Student: A phenylalanine sits on a strand of our target, a Marinococcus serine protease, offering a greasy ring amid polar and charged residues. We have a nanobody to pair with it.

The target sequence is: MRRDEGNDEHVEGEPEPEDFEPGPPRPSKNKRRGLFRAVAVLMTGMLIFQSAYYLIDTFRLDTWSFLTASYQLSKQEDVQQWQQAVTKIRATENGETSFGTGFFVEGPDAFITNYHVVERADSVAVETEEGDLAEGTVEAVDEQADLAVVMLKEKWEGGITLAKTSASAGSDVIVIGNPLGFSDVANRGSIVETEKGRLVLDAPVFNGSSGSPAITAAGKVTGVVFASSTEENGRYGLAVPVERVHELINETENK

The starting nanobody is: QVQLVESGGGLVQAGGSLRLSCAASESIFSSNDMGWFRQAPGPEREFVATIFWSLGLTYYRNSVKGRFTISRDNAKNTVYLQMNNMKPEDTAVYYCAALQGYPFFFPSQYVYWGQGTQVTVSS

Backbone model:
């Protein structure tokens, strides 16, 4: 008969199945570090959510109505065609980028924006439909009218036709731009005043809309947005009349 | 002839308030948009705010939006700039100006200018 006193090592050396069910695992430094990271992520997420909630509270509910109306308007084929000619321009000064809106003109292949969008820029670029950046050069400016012509190194397909003269007060317009960091936002409005060599638009126009075309029902640019104002009873756009765009393009061609 | 006259400048503590006034001749006031510019040490006048001749629309430099309010009194041919929650970076000479036409961001677009009033914000 064999002696198995040496198999008492099985009790010490080889754990029973119940030995694999120890009491609660002792916390390790790595487990506490993981827990702290999880808590930090949750706290960061809460702070981000709370900041976003305060921004939503600061935004009026009409911002959501504005985006919804813009989405419905963008379902129209004419608006979609114009949106293709309107894009974001990026102006870079000392490594810092700001943006505005601009559009391509049918015929001369010129990209129109405001002077104040590009006036301090070391470089400018225009966003393509694919989201890439196409380098541009400021070809001409009219500081007094707050207009600039940008020429791309690469040809752009399409554009929007310029009206010969700006539309009258009471005319309906569609404004297409990049307000509040959104792209290709279309909105309805009307021209309420044409005096003092500018157009006043009753249309929702926000930051980032500088350079946006105001387009008539005939699909022609009547003005270029350069500013907006917010009042108790609404938001107004201010636009350069299309005649000044023609003057700038003609000056560029005569040189 | 003096066509635009600023007043109400002075010294104010940070967080304080000050109101500037710009008296204009009737011919300038009744036919022009009115604005405020400021010049800190350096070469350029900086746009602050504009109030339009029609509709009473207003426009503000982003750094003063929510703190400054431009207004006008048609009976007195006077434009006001109410400056609240003032900061040391608001220290400048403030100029009233009148624009006939558009746009309004650049000093070169303004035809008539006041003489300026000093505003100093102490910390």
């Amino acid at each position: 008969m064999r002696r198995d006193e040496g198999n008492d090592e099985h009790v010490e050396g080889e754990p029973e199945p119940e030995d694999f069910e120890p009491g609660p695992p002792r916390p390790s430094k790595n487990k506490r570090r993981g827990l702290f990271r999880a808590v930090a992520v949750l706290m960061t997420g809460m702070l981000i959510f709370q900041s976003a909630y305060y921004l939503i509270d600061t935004f009026r509910l009409d911002t959501w109505s504005f985006l919804t109306a813009s989405y419905q308007l963008s379902k129209q084929e004419d608006v979609q065609q114009w949106q293709q000619a309107v894009t974001k321009i990026r102006a870079t000064e000392n490594g810092e980028t700001s943006f505005g809106t601009g559009f391509f003109v049918e015929g001369p292949d010129a990209f129109i924006t405001n002077y104040h969008v590009v006036e301090r820029a070391d470089s400018v670029a225009v966003e393509t439909e694919e989201g890439d950046l196409a380098e541009g050069t400021v070809e001409a400016v009219d500081e007094q009218a707050d207009l600039a012509v940008v020429m791309l190194k690469e040809k752009w397909e399409g554009g929007i036709t310029l009206a010969k003269t700006s539309a009258s007060a009471g005319s309906d317009v569609i404004v297409i731009g990049n307000p509040l960091g959104f792209s290709d936002v279309a909105n309805r409005g009307s021209i309420v005043e044409t005096e003092k060599g500018r157009l006043v638009l009753d249309a929702p126009v926000f930051n980032g809309s500088s350079g946006s075309p105001a387009i008539t029902a005939a699909g022609k640019v009547t003005g270029v947005v350069f500013a907006s104002s917010t009042e108790e009873n609404g938001r107004y756009g201010l636009a350069v009349p299309v005649e000044r765009v023609h003057e700038l393009i003609n000056e560029t061609e005569n040189k | 002839q003096v066509q635009l006259v600023e007043s109400g400048g002075g010294l104010v503590q940070a967080g304080g308030s000050l109101r500037l006034s710009c008296a204009a001749s009737e011919s300038i006031f009744s036919s022009n948009d009115m604005g405020w510019f400021r010049q800190a040490p350096g070469p350029e006048r900086e746009f602050v705010a504009t109030i339009f001749w029609s509709l009473g629309l207003t426009y503000y430099r982003n750094s003063v939006k929510g703190r400054f309010t431009i207004s006008r009194d048609n009976a007195k041919n006077t434009v006001y700039l109410q400056m609240n929650n003032m900061k040391p970076e608001d220290t400048a000479v403030y100029y009233c100006a009148a624009l006939q036409g558009y746009p309004f961001f650049f000093p070169s677009q303004y035809v008539y200018w006041g003489q300026g009033t000093q505003v100093t914000v102490s910390s």

Tutor: That ring is the target's Phe226, numbering straight along each chain rather than by an antibody scheme. All the structures and binding effects we discuss are computed, not measured. Each variant is compared with the working design, the best so far, which at first has no reliable pose.

Student: Would L55I in CDR2 with F106Y in CDR3 be a predicted step backward?

Tutor: No, more like standing still. Neither version settles convincingly on the target, so there are no contacts to interpret. We keep neither swap.

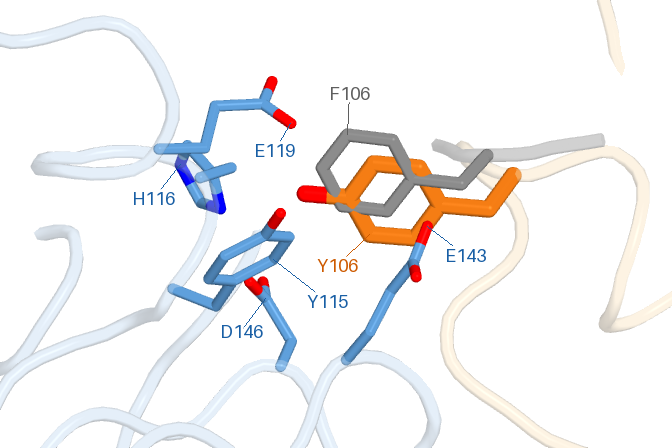
The F106Y swap near target Tyr115, His116 and Glu119, with the old side chain gray, the new one orange and target residues blue. In every panel, a dashed line is a polar contact in that particular model; the text goes by what most predictions agree on, which may be fewer bonds.

Student: Could Y59Q in CDR2 boost binding?

Tutor: No, predicted binding stays level. An amide replaces the aromatic ring, but the pose remains uncertain, and Tyr59 stays.

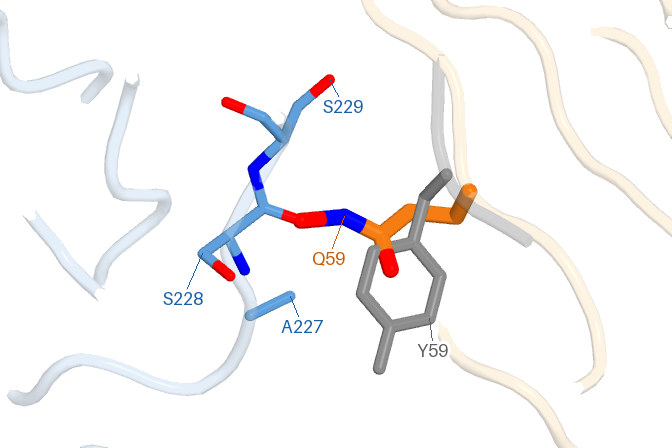
Y59Q beside target Ala227, Ser228 and Ser229.

Student: Is the P103F variant, in CDR3, predicted to be the better binder?

Tutor: No, predicted worse. A bulky ring replaces the rigid proline, though without a dependable pose I can't say why that hurts.

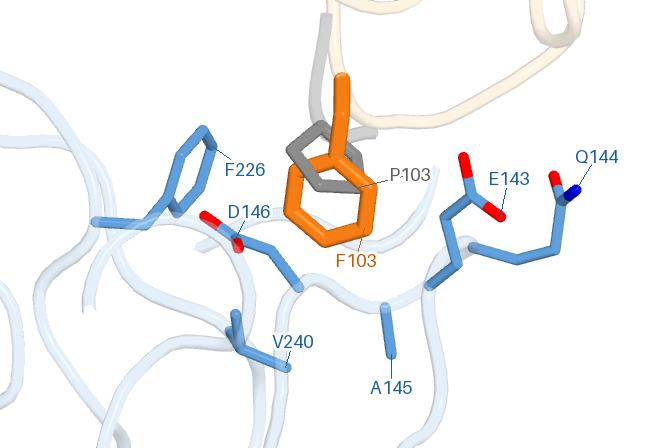
P103F with target Gln144, Asp146 and Phe226.

Student: Would T58G in CDR2 set us back?

Tutor: Yes, modelled binding worsens. Glycine may loosen the loop, but there is no trustworthy interface to check that against.

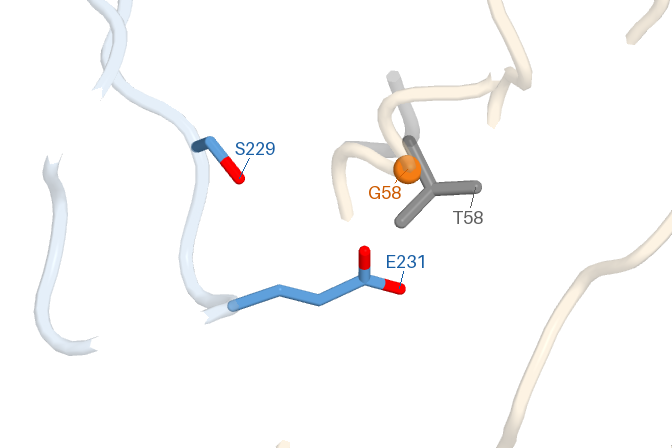
T58G near target Ser229 and Glu231.

Student: Could D33W in CDR1 strengthen binding?

Tutor: No, it is expected to reduce it. A small acid becomes a large aromatic, and the placement is still too uncertain to explain the loss.

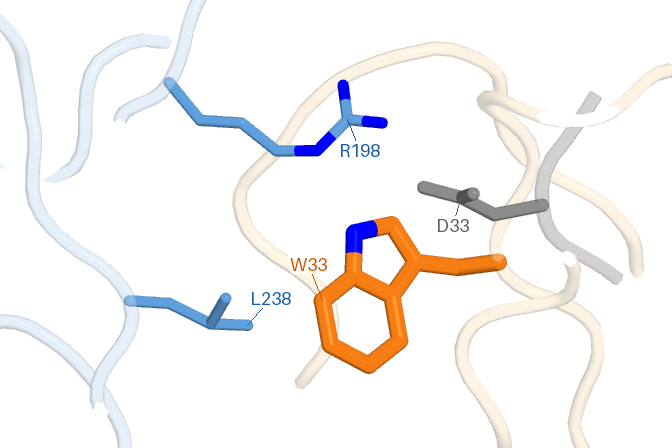
D33W near target Arg198 and Leu238.

Student: Is P103T predicted to bind better?

Tutor: Yes, predicted better, and a credible pose appears. The binder's Thr103 rests against target Asp146 and Phe226. Threonine is compact, with both a hydroxyl and a methyl, which plausibly suits this half-polar, half-greasy spot. This becomes the working design.

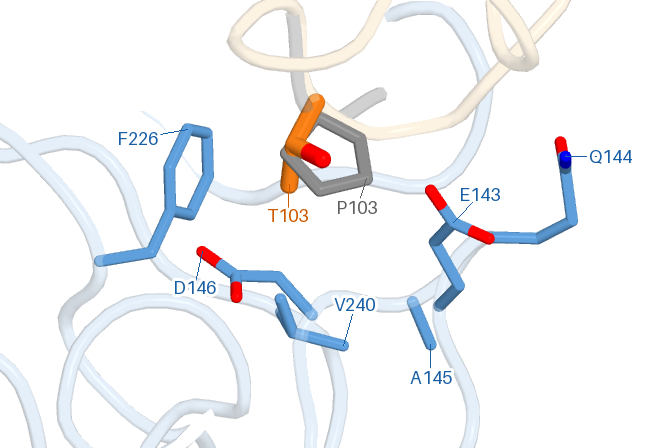
P103T with target Gln144, Asp146 and Phe226.

Student: Would S54K in CDR2 be a step backward?

Tutor: No, the prediction hardly moves. Ser54 hydrogen-bonds to target Glu193, while lysine forms a salt bridge with it and also touches Glu195. Elsewhere, binder Gln109 gains a hydrogen bond and Ser108 loses one. The salt bridge may simply replace an adequate bond, so serine stays.

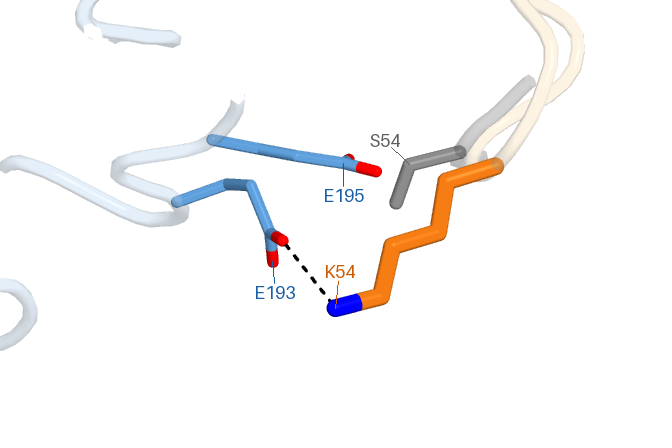
S54K beside target Glu193 and Glu195.

Student: Could F52L in CDR2 boost binding?

Tutor: Yes, a boost is predicted. Phe52 lies against target Leu238, and leucine keeps that contact while adding Arg198. Binder Tyr59 now reaches Leu238 too, and Thr103 and Gln109 hydrogen-bond to the backbone of target Gln144. The smaller side chain may let the loops seat more closely. We carry it forward.

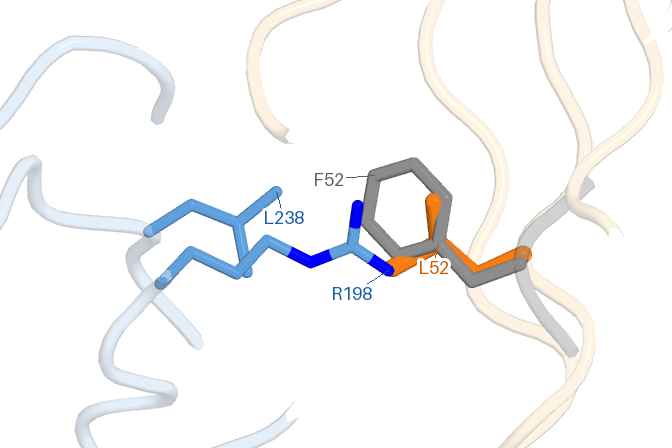
F52L against target Arg198 and Leu238.

Student: Is F106Y, now by itself, predicted to give the better binder?

Tutor: Yes, predicted better. Phe106 contacts target Tyr115, His116, Glu119 and Glu143. Tyrosine gives up His116 but hydrogen-bonds to Glu119, and a hydroxyl seems well suited to these acidic surroundings. Binder Leu57 and Thr58 also pick up target Asn233. We keep Tyr106. Its earlier neutral showing came alongside L55I and without a settled pose, so context may matter.

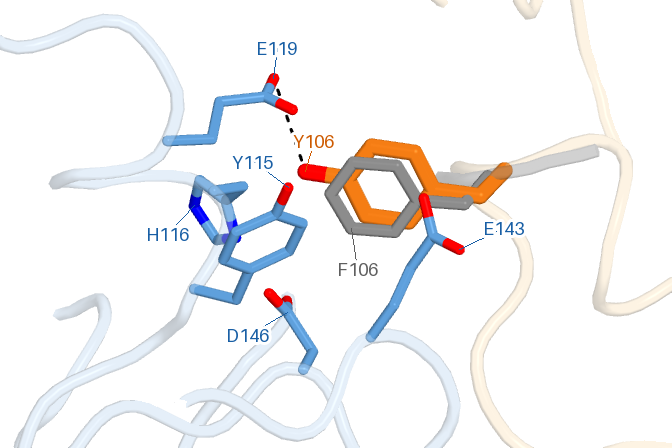
F106Y among target Tyr115, His116, Glu119 and Glu143.

Student: Would F105Y, next door, be a step backward?

Tutor: No, modelled binding holds steady. Either ring nestles against target His116 and Phe226, and tyrosine adds a hydrogen bond to the Phe226 backbone. Binder Tyr59 and Phe104 gain some packing, but the Asn233 contacts vanish, perhaps cancelling the benefit. The working design is unchanged.

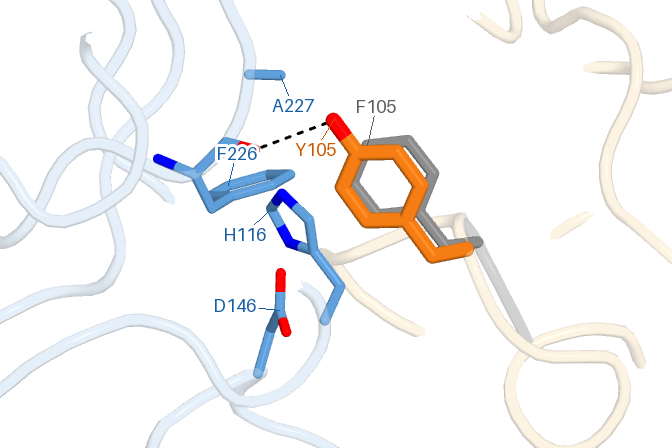
F105Y beside target His116 and Phe226.

Student: Could L99D in CDR3 improve binding?

Tutor: No, it likely reduces binding in the model. Leu99 only grazes target Arg198, and aspartate only grazes Lys196, forming no salt bridge. Despite gains elsewhere, binder Tyr102 loses target Ala145 and the Asn233 contacts go. Leucine may help shape the loop, though its own contacts explain little. It stays.

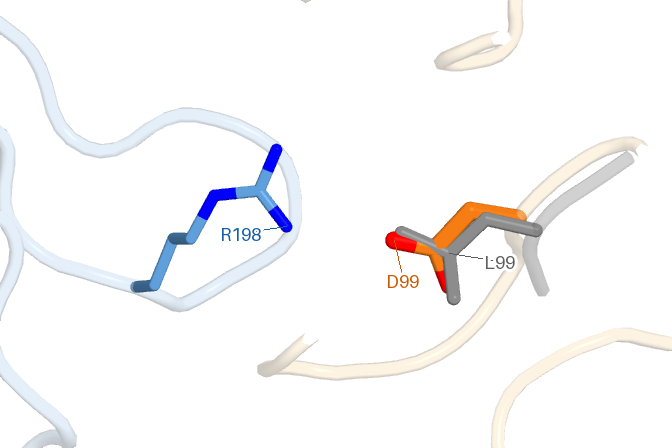
L99D near target Arg198.

Student: Is the T103S variant predicted to be the better binder?

Tutor: No, predicted far worse. Thr103 hydrogen-bonds to the target's Gln144 backbone and presses on Asp146 and Phe226, whereas serine just brushes Gln144 and Asp146. Binder Phe104 loses Phe226 as well, and new hydrogen bonds from Thr58 don't compensate. Threonine's methyl probably fills space and holds the hydroxyl in position, so we retain it.

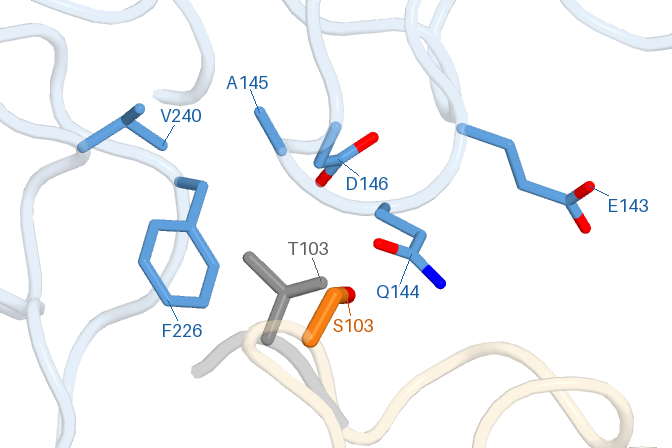
T103S with target Gln144, Asp146 and Phe226.

Student: Would F105S be a step backward?

Tutor: Yes, predicted binding worsens sharply. The ring's packing against target His116 and Phe226 disappears, and serine finds no lasting partner. Binder Tyr102 also loses Ala145. Since tyrosine is tolerated here, I infer that the problem is the missing ring rather than the hydroxyl. We reject the swap.

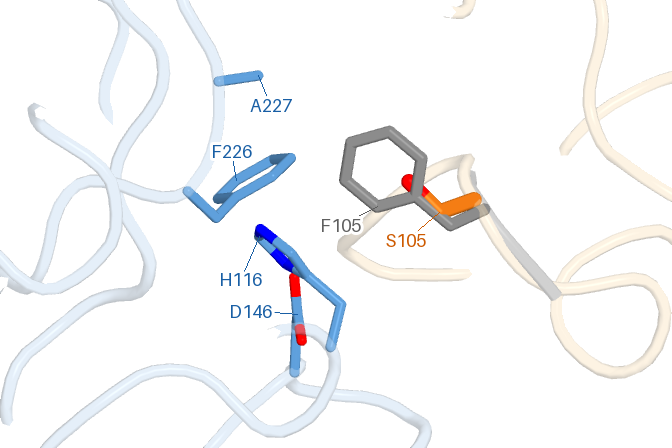
F105S near target His116 and Phe226.

Student: Could Y102I together with F105Y, both in CDR3, boost binding?

Tutor: Yes, the pair is predicted to boost it, and we keep both. Like Tyr102, Ile102 contacts target Ala145, Gly197 and Arg244 and hydrogen-bonds through its backbone to Arg198, but it trades Lys196 for Val240. Tyr105 again bonds to the Phe226 backbone. The Asn233 contacts go, as does an unfavorable approach between binder Asp33 and target Glu195.

F105Y alone is neutral, which points to isoleucine, perhaps because its compact, branched shape fits against Ala145 and Val240. Without a variant carrying Y102I alone, though, it may need its partner.

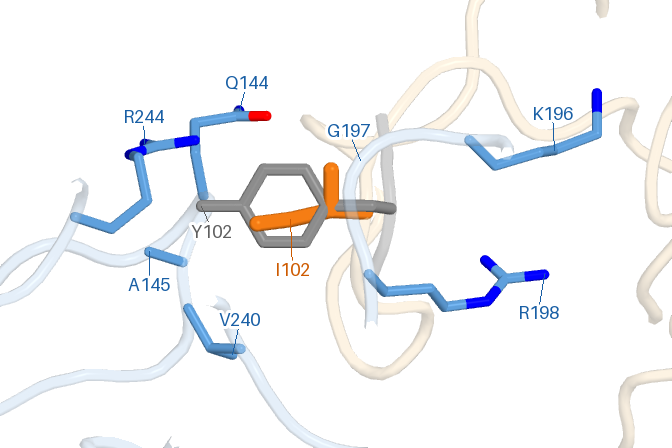
Y102I among target Ala145, Gly197, Arg198, Val240 and Arg244.

Student: Which design comes out best overall?

Tutor: That one, carrying F52L, Y102I, P103T, F105Y and F106Y. It is predicted to bind far better than the start, with a confidently modelled interface.

Its sequence is: QVQLVESGGGLVQAGGSLRLSCAASESIFSSNDMGWFRQAPGPEREFVATILWSLGLTYYRNSVKGRFTISRDNAKNTVYLQMNNMKPEDTAVYYCAALQGITFYYPSQYVYWGQGTQVTVSS

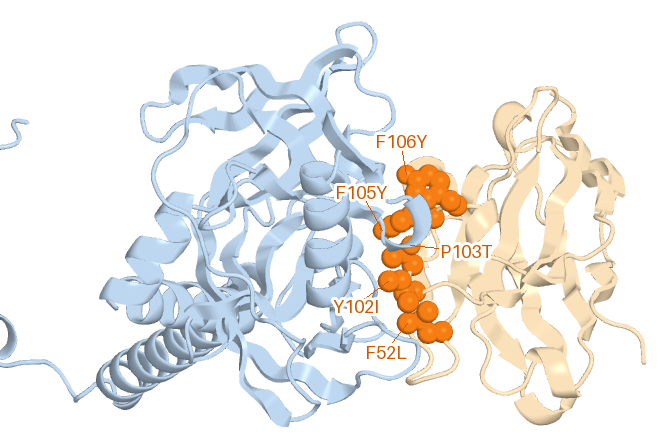
The final complex, with the target pale blue, the binder pale orange and side chains that differ from the start as orange spheres.

Student: So what does this target want from a binder?

Tutor: The predictions favor a CDR3 that gathers around target Phe226, using Thr103, Phe104 and an aromatic ring at 105, either phenylalanine or tyrosine. They favor isoleucine at 102 against target Ala145 and Val240, at least alongside Tyr105, and tyrosine at 106 to reach Glu119. In CDR2, they prefer leucine to phenylalanine at 52, against target Arg198 and Leu238.

Polar contacts surround that core in the model. Binder Ser108 and Gln109 hydrogen-bond to target Glu143 and Gln144, while binder Asp33 and Glu44 form salt bridges with target Arg198 and Arg120, respectively.

The predictions argue most strongly against shrinking 103 or 105 to serine. They also disfavor phenylalanine at 103, aspartate at 99, tryptophan at 33 and glycine at 58. And as Lys54 shows, an added salt bridge need not improve predicted binding.